# Tuning a nanobody against an actinomycete LuxR family regulator

The target was a regulatory protein of the LuxR family from Actinomycetes, possibly just one domain of it. The nanobody's site was a largely helical surface where histidines and threonines sat among charged side chains.

Target sequence: MAYALEESLAPTPPPPANEATAPLTRRERQVADLVARGMTNNEIAAELTISRRTAEGHVEHILTKLGFTSRAQIAAWAARHHEPEARNGSLSAP

Starting nanobody: QVKLEESGGGSVQAGGSLRLSCAASGHIDNPLFMGWFRQVPGKEREGVARIHIRNGTIWYADSVRDRFTISQDNAKNTVYLQMNSLKLEDTAIYYCTLDQPDEDDEDDFYRVWGQGTQVTVSS

A model of the two together, with the target as the first chain:
Amino acid sequence: MAYALEESLAPTPPPPANEATAPLTRRERQVADLVARGMTNNEIAAELTISRRTAEGHVEHILTKLGFTSRAQIAAWAARHHEPEARNGSLSAP
Amino acid sequence: QVKLEESGGGSVQAGGSLRLSCAASGHIDNPLFMGWFRQVPGKEREGVARIHIRNGTIWYADSVRDRFTISQDNAKNTVYLQMNSLKLEDTAIYYCTLDQPDEDDEDDFYRVWGQGTQVTVSS
């Protein structure tokens, strides 16, 4: 008798990428924000405590998901599509 | 563990075509992307083509966009790279990659690399 996954019923299934807003993960949104601030892959890696290659891979994933070919496009997109975490990171003053 | 097996490399004259294949096996869990990189000895590797496994969105490097086509067969966990109109500058080691969610952080990923397959274009 297979047990049911009733406890996971509340979580929504992964959104279909083709129907939702941009399907960036939380980490990808963080990376897009840092790209918009002009950070290099090394600087992004240091900021998020990940390897440079992992930071580079997040940028590649963002480009692919959004249909972009350059980091400048990511930066422009991030400026127009502020997510709650991105908004908090970009404009807060001490 | 995930294992990637590339095939289809070799030597071809400029203007010719080759088709690379990459089959993934082993512990494949919710793959995110598969794709191809290439590396000329002494230079940094560069992305060639990438496909988002679930929704099929594709990225190409500008240098290959009109000549190379990436495709997938999800039933076989396999991607292909059709390379047409090959040029001398396409000579490189081509590496397949697979990105899956990190075990420790679902918002992150880890990348598996194939061993590489040589493509040599001659005049």

All structures and binding outcomes here came from computation, and none was measured. Each trial altered the incumbent, meaning the best design so far. Numbering runs sequentially along each chain and follows no antibody scheme.

## The helical face and its charged flanks

Trial 1 made F33→Y in the binder's CDR1, where phenylalanine lay against target H61, T64 and K65. With this substitution, the design was predicted to rank far below the incumbent. No reliable binding mode emerged, perhaps because the added hydroxyl lacked room or a hydrogen-bond partner.

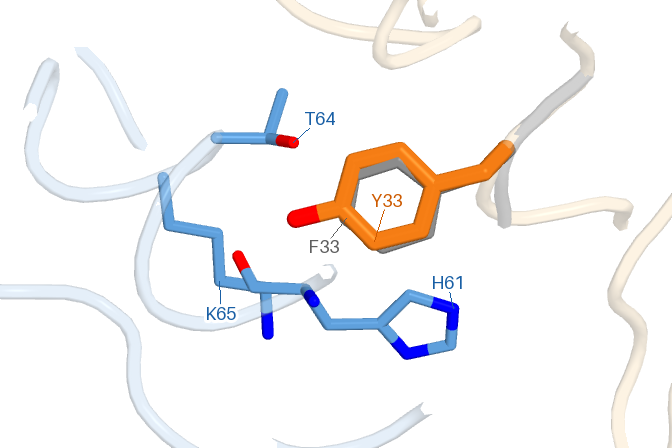
F33→Y, with the old side chain in gray, the new one in orange and target H61, T64 and K65 in blue. Dashes in these pictures mark polar contacts in a single prediction; the description keeps to bonds found in a majority of the models.

Trial 2 combined D105→N and D108→W in CDR3. Both aspartates had formed salt bridges with target R27, and D108 also hydrogen-bonded to target H58. The predicted effect was much weaker binding, with no dependable placement. Losing two negative charges beside an arginine was a plausible cause, as was tryptophan's bulk.

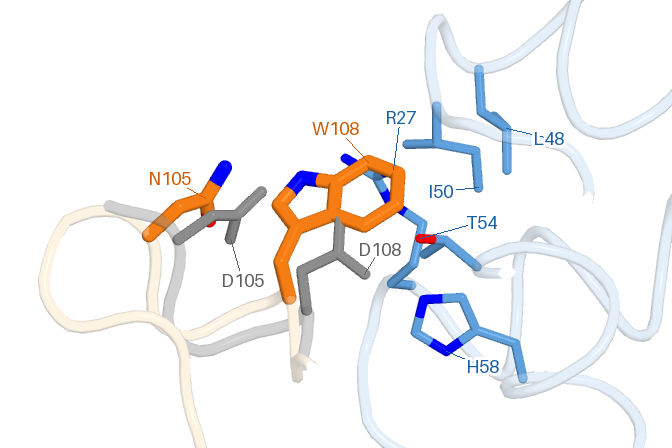
D105→N and D108→W near target R27, T54 and H58.

Trial 3 paired R54→W in CDR2 with F109→W in CDR3. R54 had no consistent partner, while F109 rested on target T54, G57, H58 and H61. This binder was expected to bind far less avidly than the incumbent, and its position was uncertain. Glycine leaves a shallow hollow on a helix, which the larger ring may have overfilled, though neither substitution was tested alone.

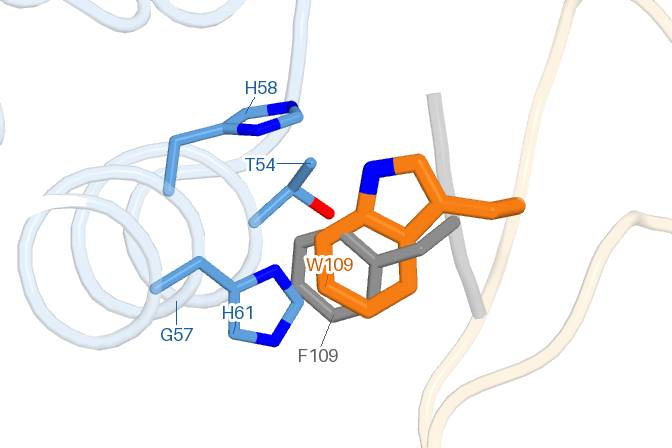
F109→W against target T54, G57, H58 and H61.

Trial 4 made R50→F in CDR2, replacing an arginine that formed a salt bridge with target E60 and a hydrogen bond with T64. The variant's modelled grip was far looser, and no convincing complex formed. A phenyl ring can make neither interaction, which probably left those polar groups unsatisfied.

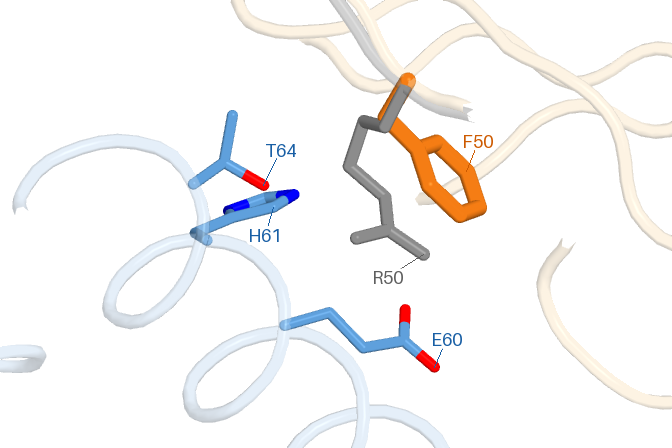
R50→F beside target E60, H61 and T64.

Trial 5 joined N55→I, at a CDR2 position without steady contacts, to F109→L at the ring covering target G57. The pair was computed to rank far below the incumbent and could not be placed reliably. Leucine kept the hydrophobicity but may have lacked the flat face needed against the histidines. The isoleucine could also have contributed.

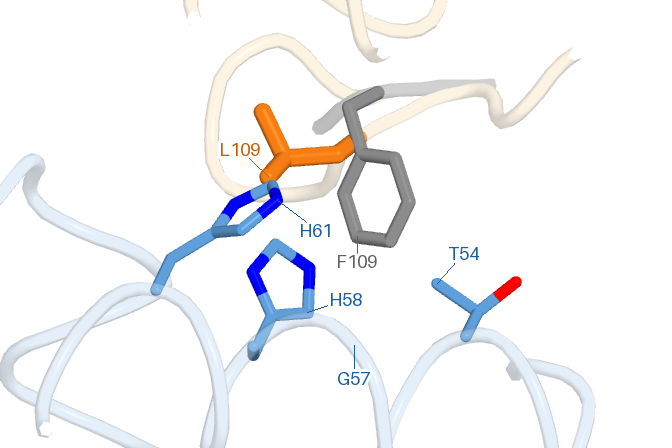
F109→L facing target T54, G57, H58 and H61.

Trial 6 introduced R54→F and F109→Q, again changing the unengaged arginine and the ring on the helix. Binding was predicted to become much weaker, with no clear docking geometry. A flexible amide seemed a poor stand-in for the ring, although its effect could not be separated from that of R54→F.

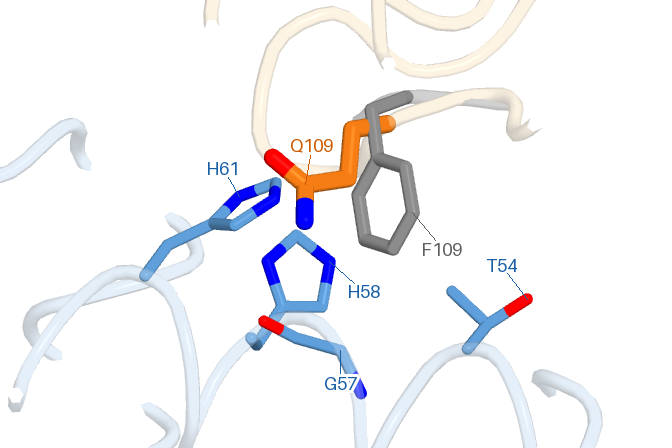
F109→Q with target T54, G57, H58 and H61.

Trial 7 made F109→N alone, replacing the ring that spanned target T54, G57, H58 and H61. The binder was expected to bind far less avidly, and its contacts could not be assigned. This isolated position 109, suggesting that a small polar side chain could not replace its packing.

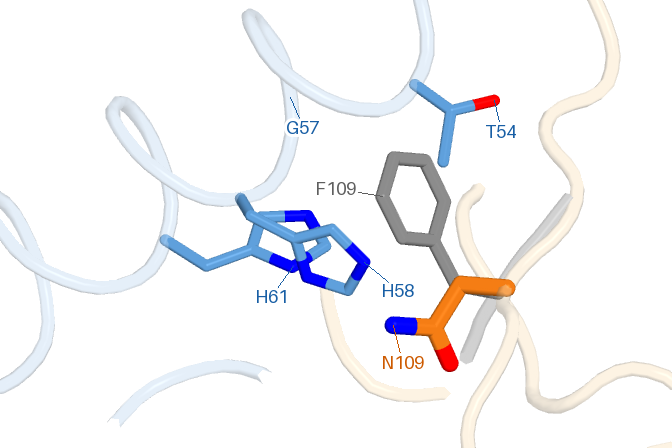
F109→N opposite target T54, G57, H58 and H61.

Trial 8 tested R50→Q at the arginine linking target E60 and T64. The predicted grip was about as tight as before, so the incumbent stayed. Glutamine hydrogen-bonded to T64 and the backbone of E60, while binder W59 gained packing against target L63, and binder R65 against target T69. These contacts may have offset the lost salt bridge.

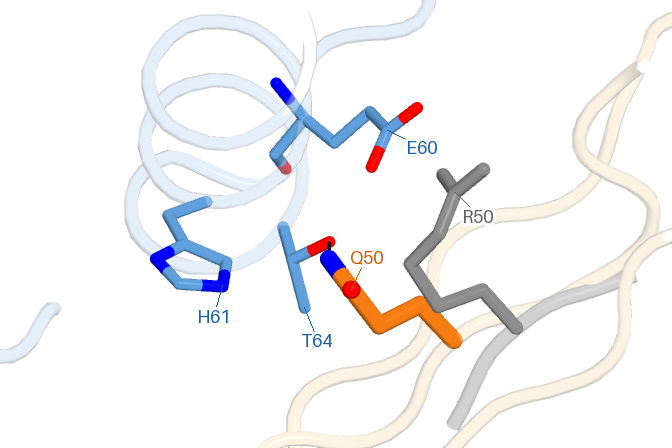
R50→Q next to target E60, H61 and T64.

Trial 9 combined F109→W, over target G57, with R111→L, at a CDR3 arginine that formed a salt bridge with target E60. The design was predicted to rank far below the incumbent, without a trustworthy binding mode. Crowding by tryptophan, loss of the charge pair or both could have been responsible.

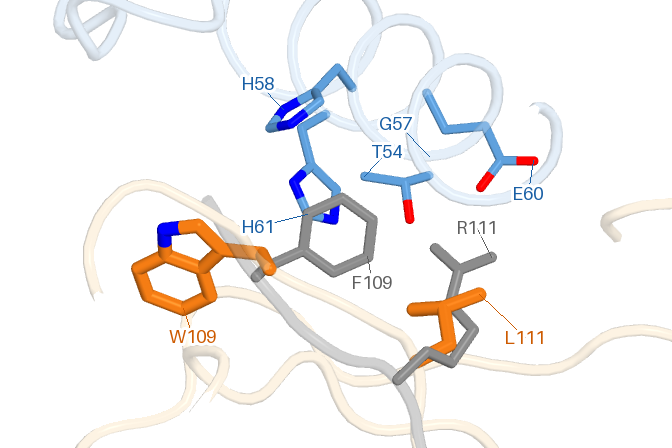
F109→W and R111→L near target G57, H58, E60 and H61.

## CDR2 and the neighbouring helix contacts

Trial 10 made H52→Y and N55→Y in CDR2. H52 had leaned on target K65, and N55 had no steady partner. The predicted effect was stronger binding, and both substitutions were carried forward in the new incumbent.

Y52 still lay against K65, while Y55 only grazed target P23. The binder shifted, and its T57 gained a hydrogen bond to the backbone of target T64, while its D108 lost both the salt bridge to target R27 and the hydrogen bond to H58. Tyrosine may have covered lysine's hydrocarbon stem better, but neither substitution could be credited alone.

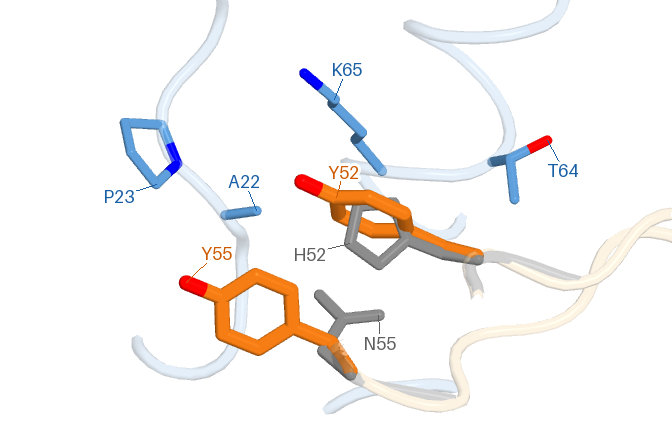
H52→Y and N55→Y with target A22, P23, T64 and K65.

Trial 11 paired Y52→K with I58→L in CDR2. Y52 had rested on target K65, and I58 had just brushed T64. This binder was expected to bind far less avidly than the incumbent, and no credible arrangement was found. Two facing lysines may have repelled each other, though the leucine's share was unknown.

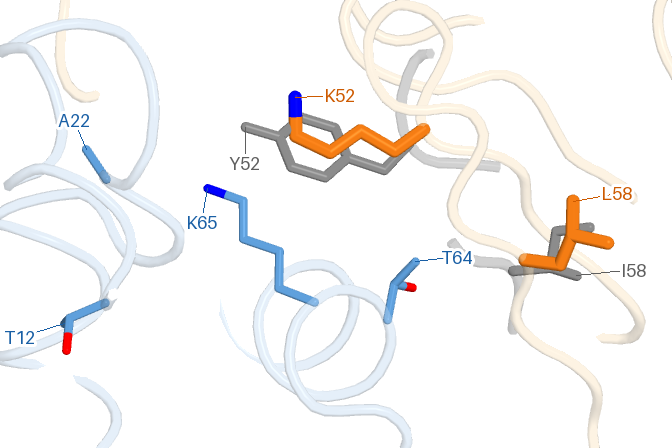
Y52→K and I58→L near target A22, T64 and K65.

Trial 12 made F33→W and F109→E. The first ring had contacted target H61, T64 and K65, and the second G57, H58 and H61. The variant's computed grip was far looser, and its placement was unresolved. Enlarging one ring and replacing the other with a charge plausibly disrupted the packing around H61.

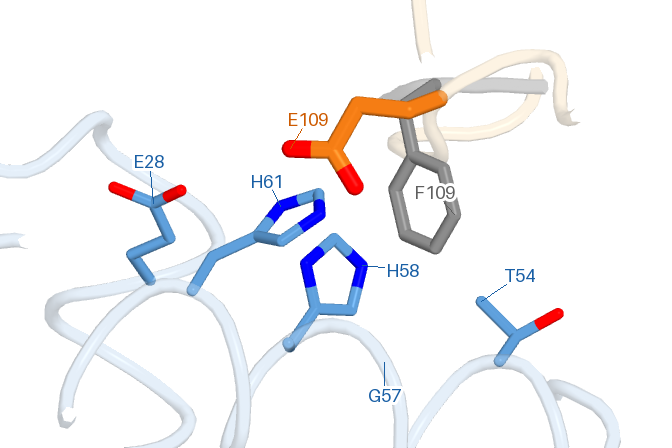
F109→E beside target T54, G57, H58 and H61.

Trial 13 made Y55→D at the tyrosine that only grazed target P23. The design was predicted to rank far below the incumbent, with no well-defined complex. So slight a contact did not explain so large a loss, and an effect on loop shape or local charge remained a guess.

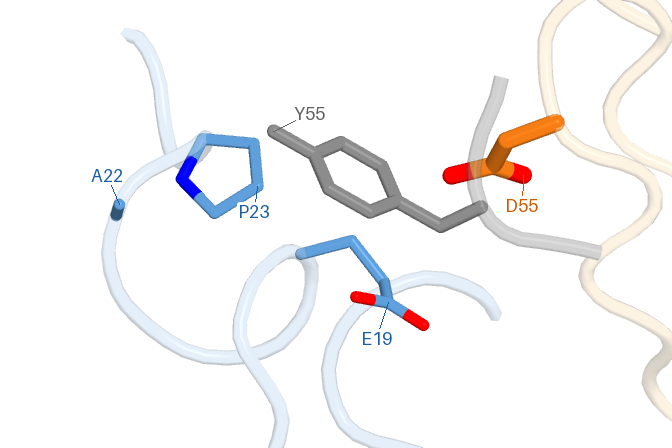
Y55→D near target E19, A22 and P23.

Trial 14 reversed a charge with R111→E, at the CDR3 salt bridge to target E60. Binding was predicted to get much weaker, and the binder found no reliable position. An attraction had probably turned into repulsion between two carboxylates.

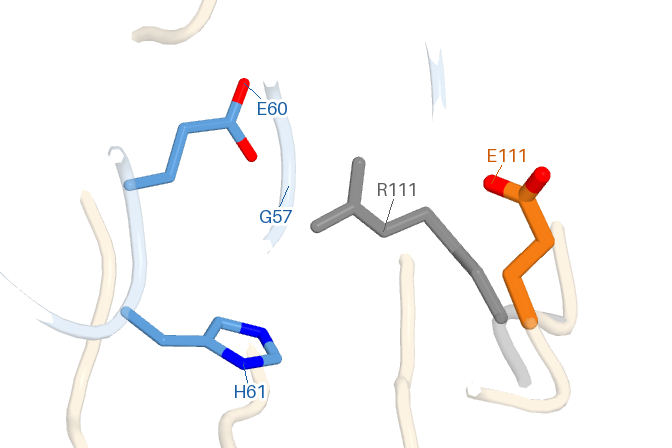
R111→E facing target G57, E60 and H61.

Trial 15 combined F33→R and Y52→Q. Both rings had touched target K65, and F33 also met H61 and T64. The binder was expected to bind far less avidly, and its new contacts were uncertain. Removing both rings while adding positive charge near the lysine offered a likely explanation.

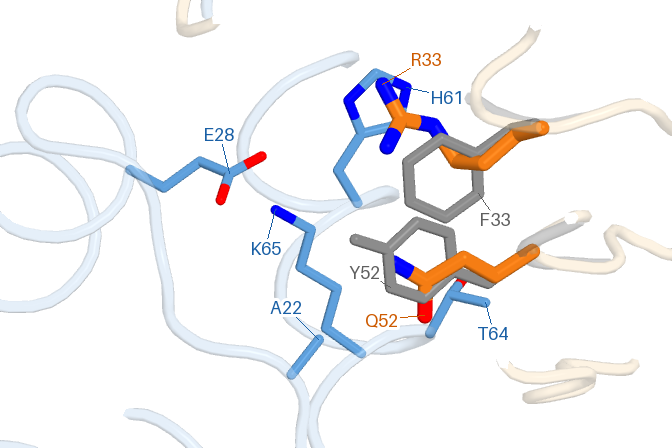
F33→R and Y52→Q around target H61, T64 and K65.

Trial 16 made R50→N at the arginine that lay across target E60 and T64, with a salt bridge to one and a hydrogen bond to the other. The modelled grip was looser than before. The binder shifted and its W59 picked up target L63, but asparagine only skimmed E60, H61 and T64. Being one methylene shorter than glutamine, it probably could not reach the same hydrogen-bond partners, although glutamine had been tested on an earlier incumbent.

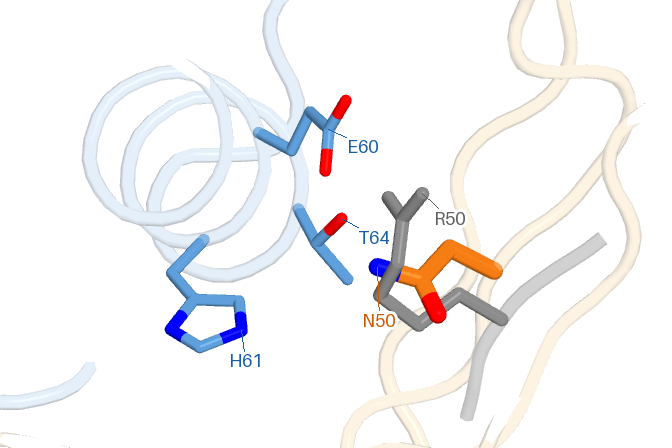
R50→N with target E60, H61 and T64.

## CDR2 at the target backbone

Trial 17 made T57→Y, replacing the threonine that hydrogen-bonded to the backbone of target T64. The design was computed to rank far below the incumbent and had no dependable binding mode. A bulky ring may have been unable to fit so close to the target's main chain.

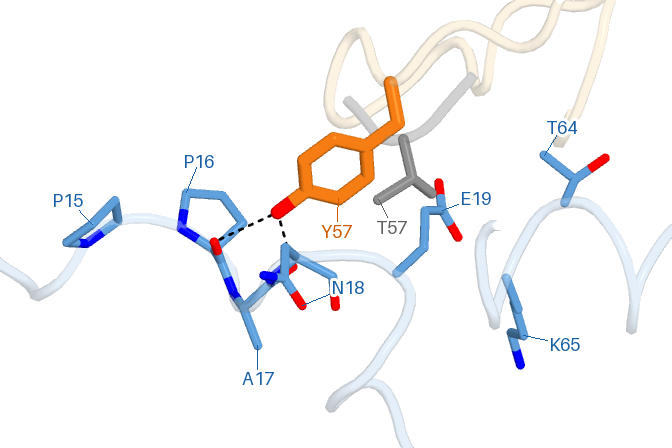
T57→Y near target P15, E19, T64 and K65.

Trial 18 made T57→N, replacing the same partner of the target T64 backbone. The predicted effect was stronger binding, and the substitution was kept. The binder shifted, with asparagine settling against T64 and hydrogen-bonding to the backbone of target K65. A compact amide apparently offered useful hydrogen-bond geometry without tyrosine's bulk.

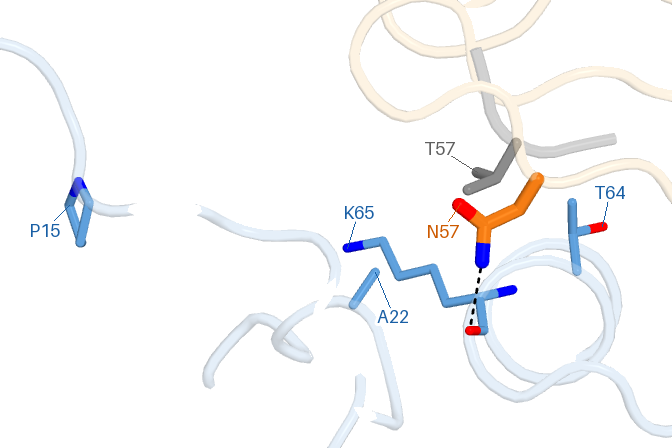
T57→N near target P15, A22, T64 and K65.

## The interface as a whole

The best design carried H52→Y, N55→Y and T57→N, all in CDR2. It was predicted to bind far better than the starting nanobody, with moderate confidence in the modelled interface.

Final nanobody: QVKLEESGGGSVQAGGSLRLSCAASGHIDNPLFMGWFRQVPGKEREGVARIYIRYGNIWYADSVRDRFTISQDNAKNTVYLQMNSLKLEDTAIYYCTLDQPDEDDEDDFYRVWGQGTQVTVSS

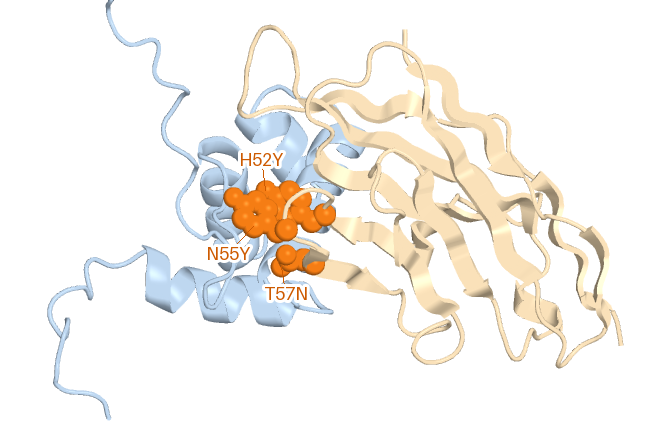
The whole final complex, with the target in pale blue, the binder in pale orange and the substituted side chains as orange spheres.

The predictions favored keeping binder F33 and F109 as plain phenyl rings around target H61, with binder D99 hydrogen-bonding to that histidine and W59 lying against target T64. They also favored complementary charges: binder R111 opposite target E60, and CDR3 aspartates near target R27, where binder D108 had regained its salt bridge in the final model. Binder position 50 suited a long hydrogen-bond donor, either arginine or glutamine.

Elsewhere in CDR2, the preferred combination was tyrosines at 52 and 55 with a compact polar residue at 57, where asparagine did best. The predictions argued against replacing either phenylalanine, putting an acid at binder 55 or 111, shortening 50 to asparagine, or placing a ring at 50 or 57.